A glutamate sits partway along a helix of the target, with greasy side chains for neighbours and an open strand edge nearby. It belongs to an Activator of Hsp90 ATPase homologue 1/2-like C-terminal domain-containing protein from Burkholderiales, possibly one domain of a longer chain. A script made swaps in a 64-residue minibinder against this site, each time starting from the best sequence so far, the working design. All structures and binding effects here came from computation, and none was measured.

The target: MLIRAPAAAVFAAFVEPAWLKKFWLKKASGPLAVGQAVQWEFLVPGAREQVKAVRLEPGRHITFNWSDGTTVDIRLARFGRATRVTVEMTGFRGKSAADEAVGATEGFAIVLCDLKALLEQGTSGGMVRDKARLIAAQP

The starting binder: GPFFPSTDETGFRLPIDEDKLGATQDLPFDFEARGRDYSATADVVVSQNDEDELVVKLEVELFN

The predicted pose of the binder on its target:
Amino acid sequence: MLIRAPAAAVFAAFVEPAWLKKFWLKKASGPLAVGQAVQWEFLVPGAREQVKAVRLEPGRHITFNWSDGTTVDIRLARFGRATRVTVEMTGFRGKSAADEAVGATEGFAIVLCDLKALLEQGTSGGMVRDKARLIAAQP
Amino acid sequence: GPFFPSTDETGFRLPIDEDKLGATQDLPFDFEARGRDYSATADVVVSQNDEDELVVKLEVELFN
């Protein structure tokens, strides 16, 4: 995805609780830090995760683990005055691996769209919030 | 994942073919942001690594 913002701003948006709350999370217990578990609370009521960053290269690269052992790898590349963002997810194993991979991909697609709206237009698109509301309304 | 597992049909869905290993899948979708309609494509590659884990590479392209 091409985001019309500096790589440092895109990086900060994925690391800092104040930014994460604007497009993705309800709350984060602290910024991502290498080797330290951080509590993420999502907009779906009761949805919480412990995440641990394993790589933080400012303006270039973020790698973190979900509590289930799956890994998210976010690469930032300078593209003129913009940043190209690529997400790679790995660690999907067992009989539910395909369903988990599909769900994670759907989730990051809307997270990236909301981040682009936030950084380019000043406010999230609300896709993450709308998805969370639909999940919360399920019988 | 960034949400609960999406085993149910909750709003937004991508028709990813998890059996097409190594192939780029260009999956169009629409969304509304701030009263404007946007069209996007999720560019998805599903692969399998040396540890028999699924790997997904995602890039999203947005059209003005």

At the start, the binder's third strand paired with the target's backbone at V87, M89 and F92. Its long N-terminal loop ran along the helix bearing that glutamate, E106, and its first strand lay against the target's C113 and M127.

## Variant 1: E18R

The binder's E18, a loop residue, rested against the target's A98. Swapping it for arginine rendered the binder more potent in the prediction. R18 kept that contact and added a salt bridge to the target's D99. The likely benefit was having a positive charge beside this aspartate instead of another negative one. E18R joined the working design.

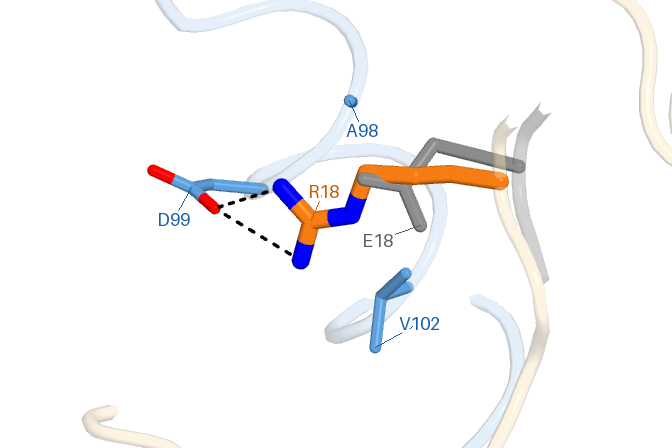
E18R beside the target's A98, D99 and V102, with the old side chain in gray, the new one in orange and target residues in blue. Each close-up shows one of several predicted models, with close polar atoms joined by dashes; the discussion ignores those that don't recur across predictions.

## Variant 2: D26H

D26, on the binder's first strand, had no lasting contact with the target. In the modelling, D26H appeared to be neutral. Histidine found no partner either, which probably explains why losing the charge mattered so little. The working design kept D26.

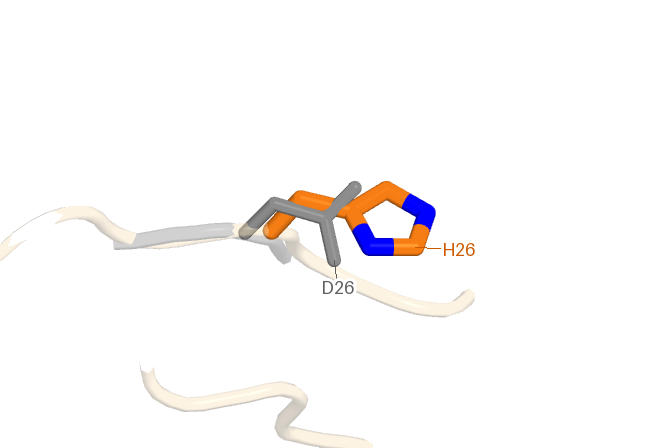
D26H, with no target residue near enough to draw.

## Variant 3: P5Q

P5, in the binder's N-terminal loop, leaned on the target's I135. The P5Q variant was predicted to bind about as well. Glutamine let go of I135, while the binder's F3 and T10 picked up the target's F42 and L134, respectively. The loop seemed able to trade one light contact for another, and the swap was set aside.

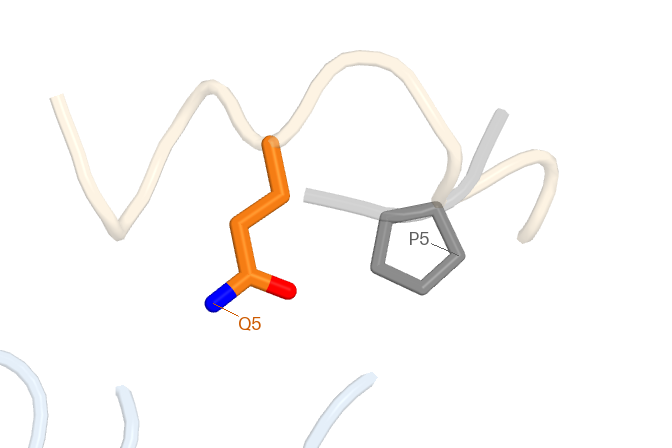
P5Q, with the old binder overlaid on the new pose and no target residue in range.

## Variant 4: E59K

E59, on the binder's third strand, formed a salt bridge with the target's R84 and a hydrogen bond to the backbone of its M1. E59K rendered the binder far less potent in the model. Lysine lost both interactions and lay against the target's T86 and E88, and the binder shifted position. Putting a positive charge near R84 probably compounded the loss, and E59 stayed.

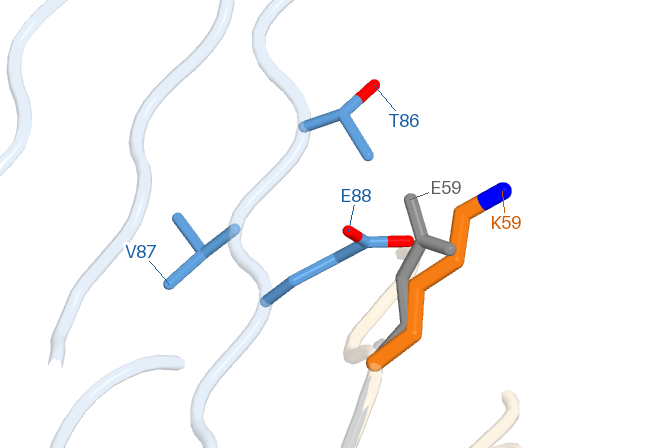
E59K near the target's T86, V87 and E88, with the old binder overlaid on the new pose.

## Variant 5: L58D

The binder's L58 paired its backbone with the target's V87 and tucked its side chain against T105, F108 and A109 on the helix. In the calculations, L58D appeared to compromise binding severely. No reliable bound structure emerged, so there were no new contacts to inspect. Burying a carboxylate in a greasy pocket is costly, and aspartate also suits strands poorly. The swap was dropped.

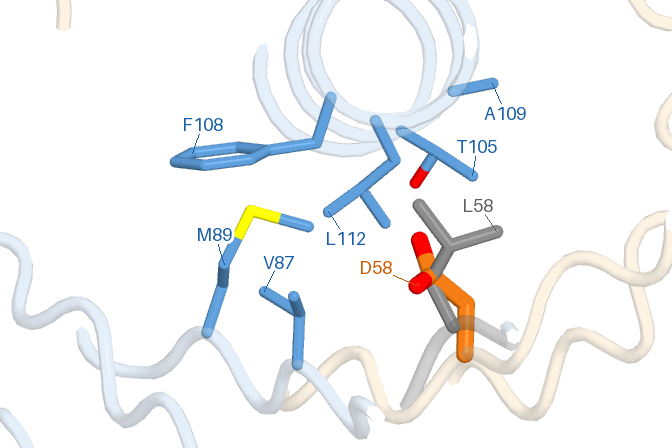
L58D among the target's V87, M89, T105, F108, A109 and L112.

## Variant 6: F29Y

F29, on the binder's first strand, sat against the target's C113. The F29Y variant was predicted to bind far worse and was discarded. Tyrosine still touched C113, but the binder's F12 lost the target's M127, and its L58 lost the target's A109. These changes hardly explain so large a drop. Perhaps the added hydroxyl lacked room or a hydrogen-bonding partner in this nonpolar patch.

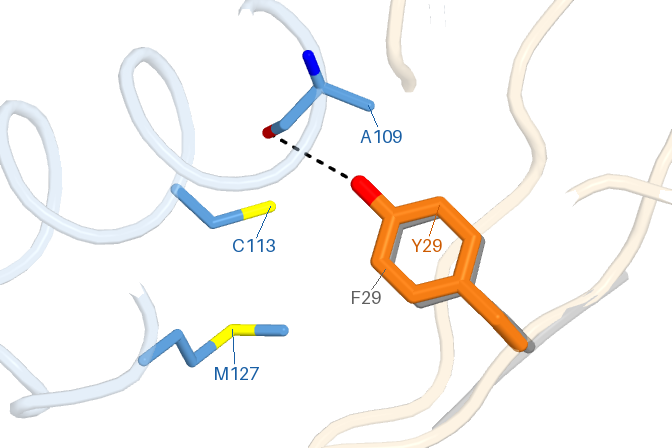
F29Y with the target's A109, C113 and M127.

## Variant 7: P5N

The binder's P5, still resting on the target's I135, became asparagine. This rendered the binder neither more nor less potent by prediction. Like glutamine, N5 made no persistent contact, and the binder's P2 left the target's F42 for A104 and F108. The loop again seemed to absorb the change, and proline remained.

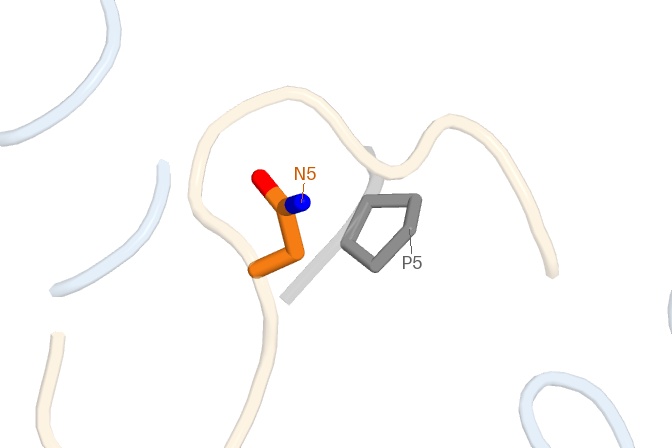
P5N, with the old binder overlaid on the new pose and no target residue close enough to show.

## Variant 8: E9M, R13H and E53R

The binder's E9 made a backbone hydrogen bond to the target's Q138, and R13 only grazed E106. Its E53 touched the target's G91 and formed a salt bridge with R93. In the modelling, the swaps together appeared to compromise binding, and none was kept.

M9 lost its contact, H13 still only grazed E106, and R53 put a positive charge beside the target's R93. That repulsion is a plausible cause, though no swap was tested alone.

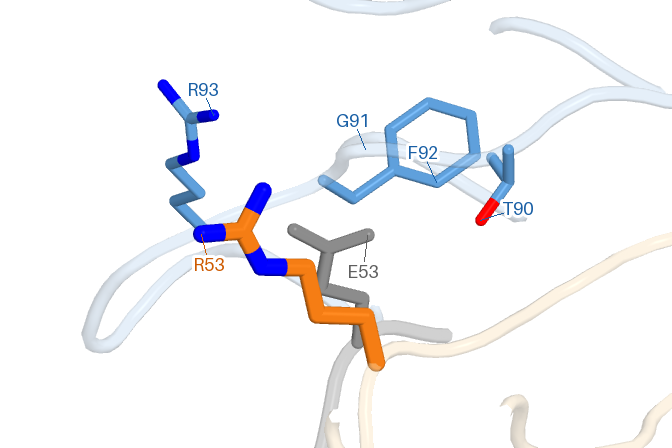
E53R beside the target's T90, G91, F92 and R93.

## Variant 9: F12A, L14Y and D52T

The binder's F12 covered the target's E106, A109, I110 and M127, with a backbone hydrogen bond to K131. Its L14 lay on T105 and E106, bonding to the latter through its backbone, while D52 brushed the target's F92. This variant was predicted to bind far worse and was not carried forward.

A12 only skimmed the helix, Y14 had no stable contact, and T52 remained marginal. Losing the loop's hydrophobic grip seems the likeliest reason, but the swaps cannot be judged separately.

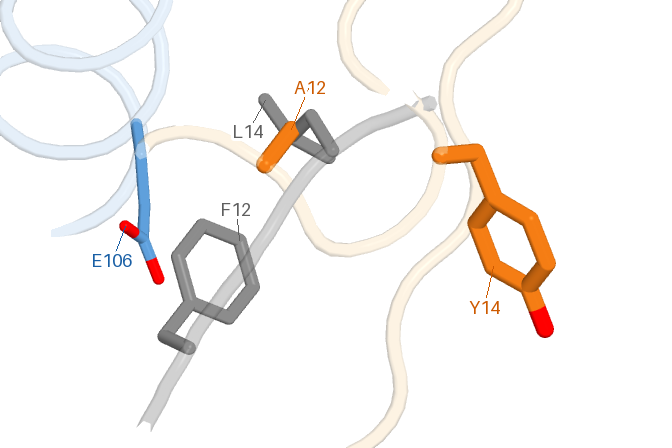
F12A and L14Y near the target's E106, with the old binder overlaid on the new pose.

## Variant 10: P2E, T10A and A33S

The binder's P2 nestled against the target's F42, E49 and W66. Its T10 touched I135 and Q138 and made a backbone hydrogen bond to K131, while A33 lightly met A117, Q121 and G125. The swaps rendered the binder far less potent in the prediction, so all were dropped.

Of their target partners, E2 now had only A47, A10 only I135, and S33 a faint touch on G125. A charge may have been unwelcome near the aromatic rings, although the thinner contacts at position 10 could also have mattered.

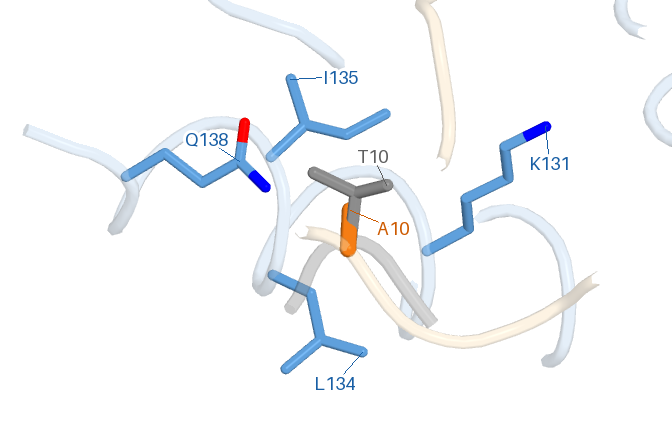
T10A with the target's K131, L134, I135 and Q138.

## Variant 11: P5Q, T41I and F63L

The binder's P5 touched the target's I135, whereas T41 on the second strand and F63 near the C-terminus had no regular target contact. In the calculations, this combination appeared to boost binding, and it became the working design.

Q5 held on to I135 this time, and I41 and L63 stayed clear of the target. The binder's P2 settled against the target's W24 and A104, with a backbone hydrogen bond to W24. P5Q alone had been neutral, so the gain probably involved the other swaps, perhaps through the binder's own fold. The contacts do not settle which mattered.

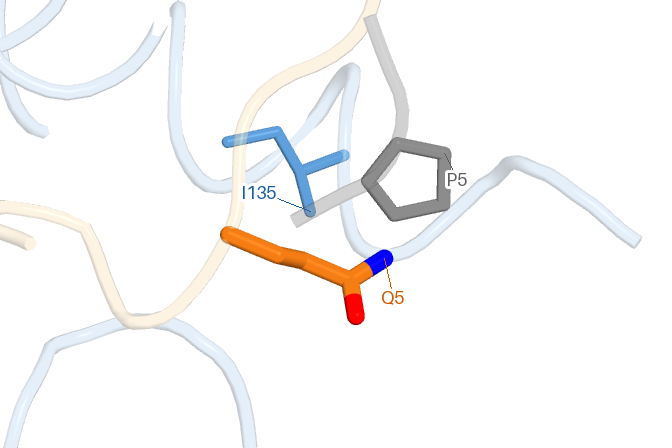
P5Q beside the target's I135, with the old binder overlaid on the new pose.

## Variant 12: V44G

The binder's V44, on its second strand, made only glancing contact with the target's T105. The V44G variant was predicted to bind far worse, and valine was retained. Glycine had no steady contact, and the binder's P2 lost the target's W24 and A104. Valine favors strands while glycine loosens them, so the cost may have come mainly from weakening the binder's sheet.

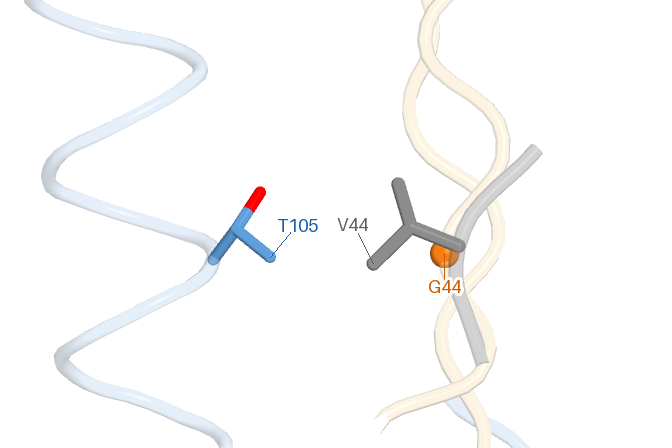
V44G and the target's T105.

## Variant 13: Q5V

The binder's Q5 lay against the target's I135. Q5V left the binder's predicted potency about where it was. Valine barely reached I135, and the salt bridge between the binder's E51 and the target's R93 disappeared. As with the earlier single swaps here, side-chain identity seemed to count for little. Q5 stayed.

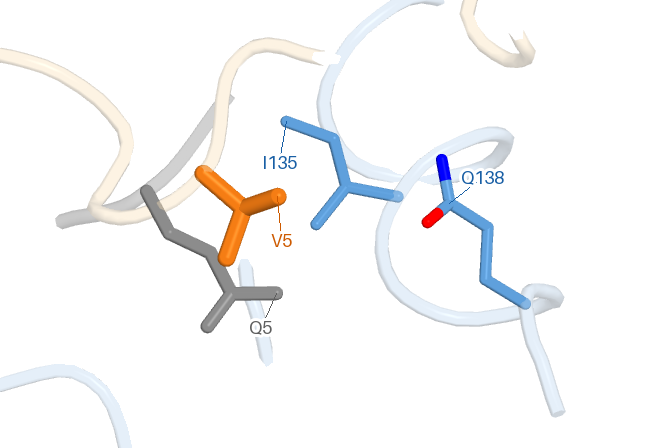
Q5V near the target's I135 and Q138.

## Variant 14: S6R, E32R and E59M

The binder's S6 touched the target's G103, E32 brushed D130, and E59 held R84 and the backbone of M1. In the modelling, these swaps appeared to compromise binding and were not adopted.

R6 gained a salt bridge to the target's E106, and R32 only grazed G125. M59 lay on the target's R84 and T86 but lost both polar interactions, and the binder's P2 left W24. Together with E59K, this suggests that the glutamate matters, though its share of this loss was not isolated.

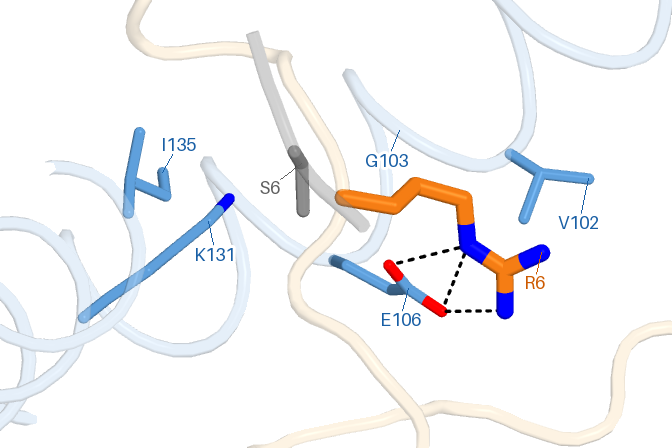
S6R with the target's V102, G103, E106, K131 and I135.

## Variant 15: P2Q, E53K and V56L

The binder's P2 sat among the target's W24, A104, G107 and F108, and E53 formed its salt bridge with R93. Its V56 paired with the backbone of the target's M89 and touched M89 and T105. The variant was predicted to bind far worse and was set aside.

The model could not place this binder with confidence. Lost proline packing, a lysine facing R93 or crowding by the larger leucine could each have contributed.

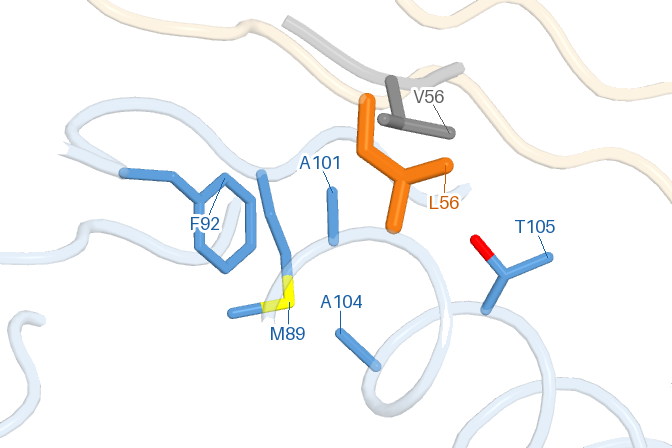
V56L among the target's M89, F92, A101, A104 and T105.

## Variant 16: F12Y

The binder's F12 now lay across the target's E106 and I110. F12Y rendered the binder neither more nor less potent in the prediction, so F12 remained. Tyrosine kept I110 and reached K131 in place of E106. Unlike position 29, this spot seemed to accommodate a hydroxyl, possibly because its surroundings are more polar.

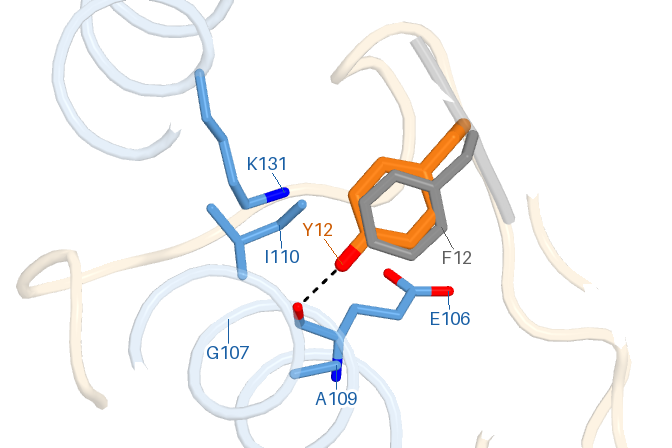
F12Y with the target's E106, G107, A109, I110 and K131.

## What the target wants

The best design overall was variant 11, carrying P5Q, E18R, T41I and F63L. It was predicted to bind better than the starting binder, with a confidently modelled interface.

Its sequence: GPFFQSTDETGFRLPIDRDKLGATQDLPFDFEARGRDYSAIADVVVSQNDEDELVVKLEVELLN

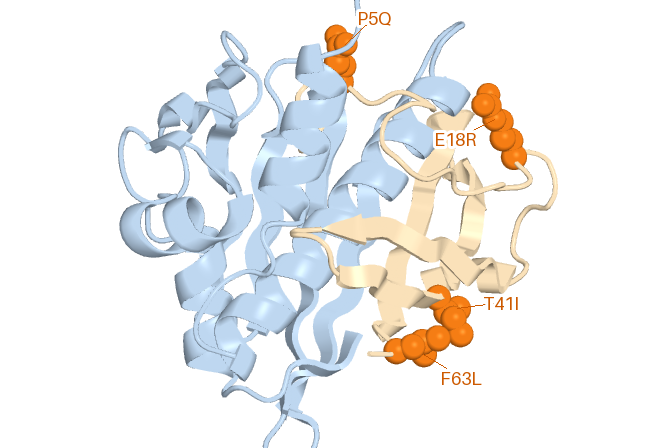
The final complex, with the target in pale blue, the binder in pale orange and side chains changed from the start as orange spheres.

The predictions favor a binder strand paired with the target's V87, M89 and F92, with hydrophobic side chains at binder positions 54, 56 and 58 facing the helix. They favor complementary charges around it: arginine at 18 for the target's D99, glutamate at 59 for R84 and, less certainly, glutamate at 53 for R93.

Along the helix, the models favor phenylalanine at binder position 29 and accept either phenylalanine or tyrosine at 12. P2 by the target's W24 and L14 by T105 and E106 also look worth keeping, though they changed only alongside other swaps. Binder positions 5 and 26 tolerated the replacements tried.

The predictions argue against an acid at binder position 58, a positive charge facing the target's R84 or R93, a hydroxyl on the ring at 29, and glycine at 44, where the binder's strand probably needs support even though it hardly touches the target.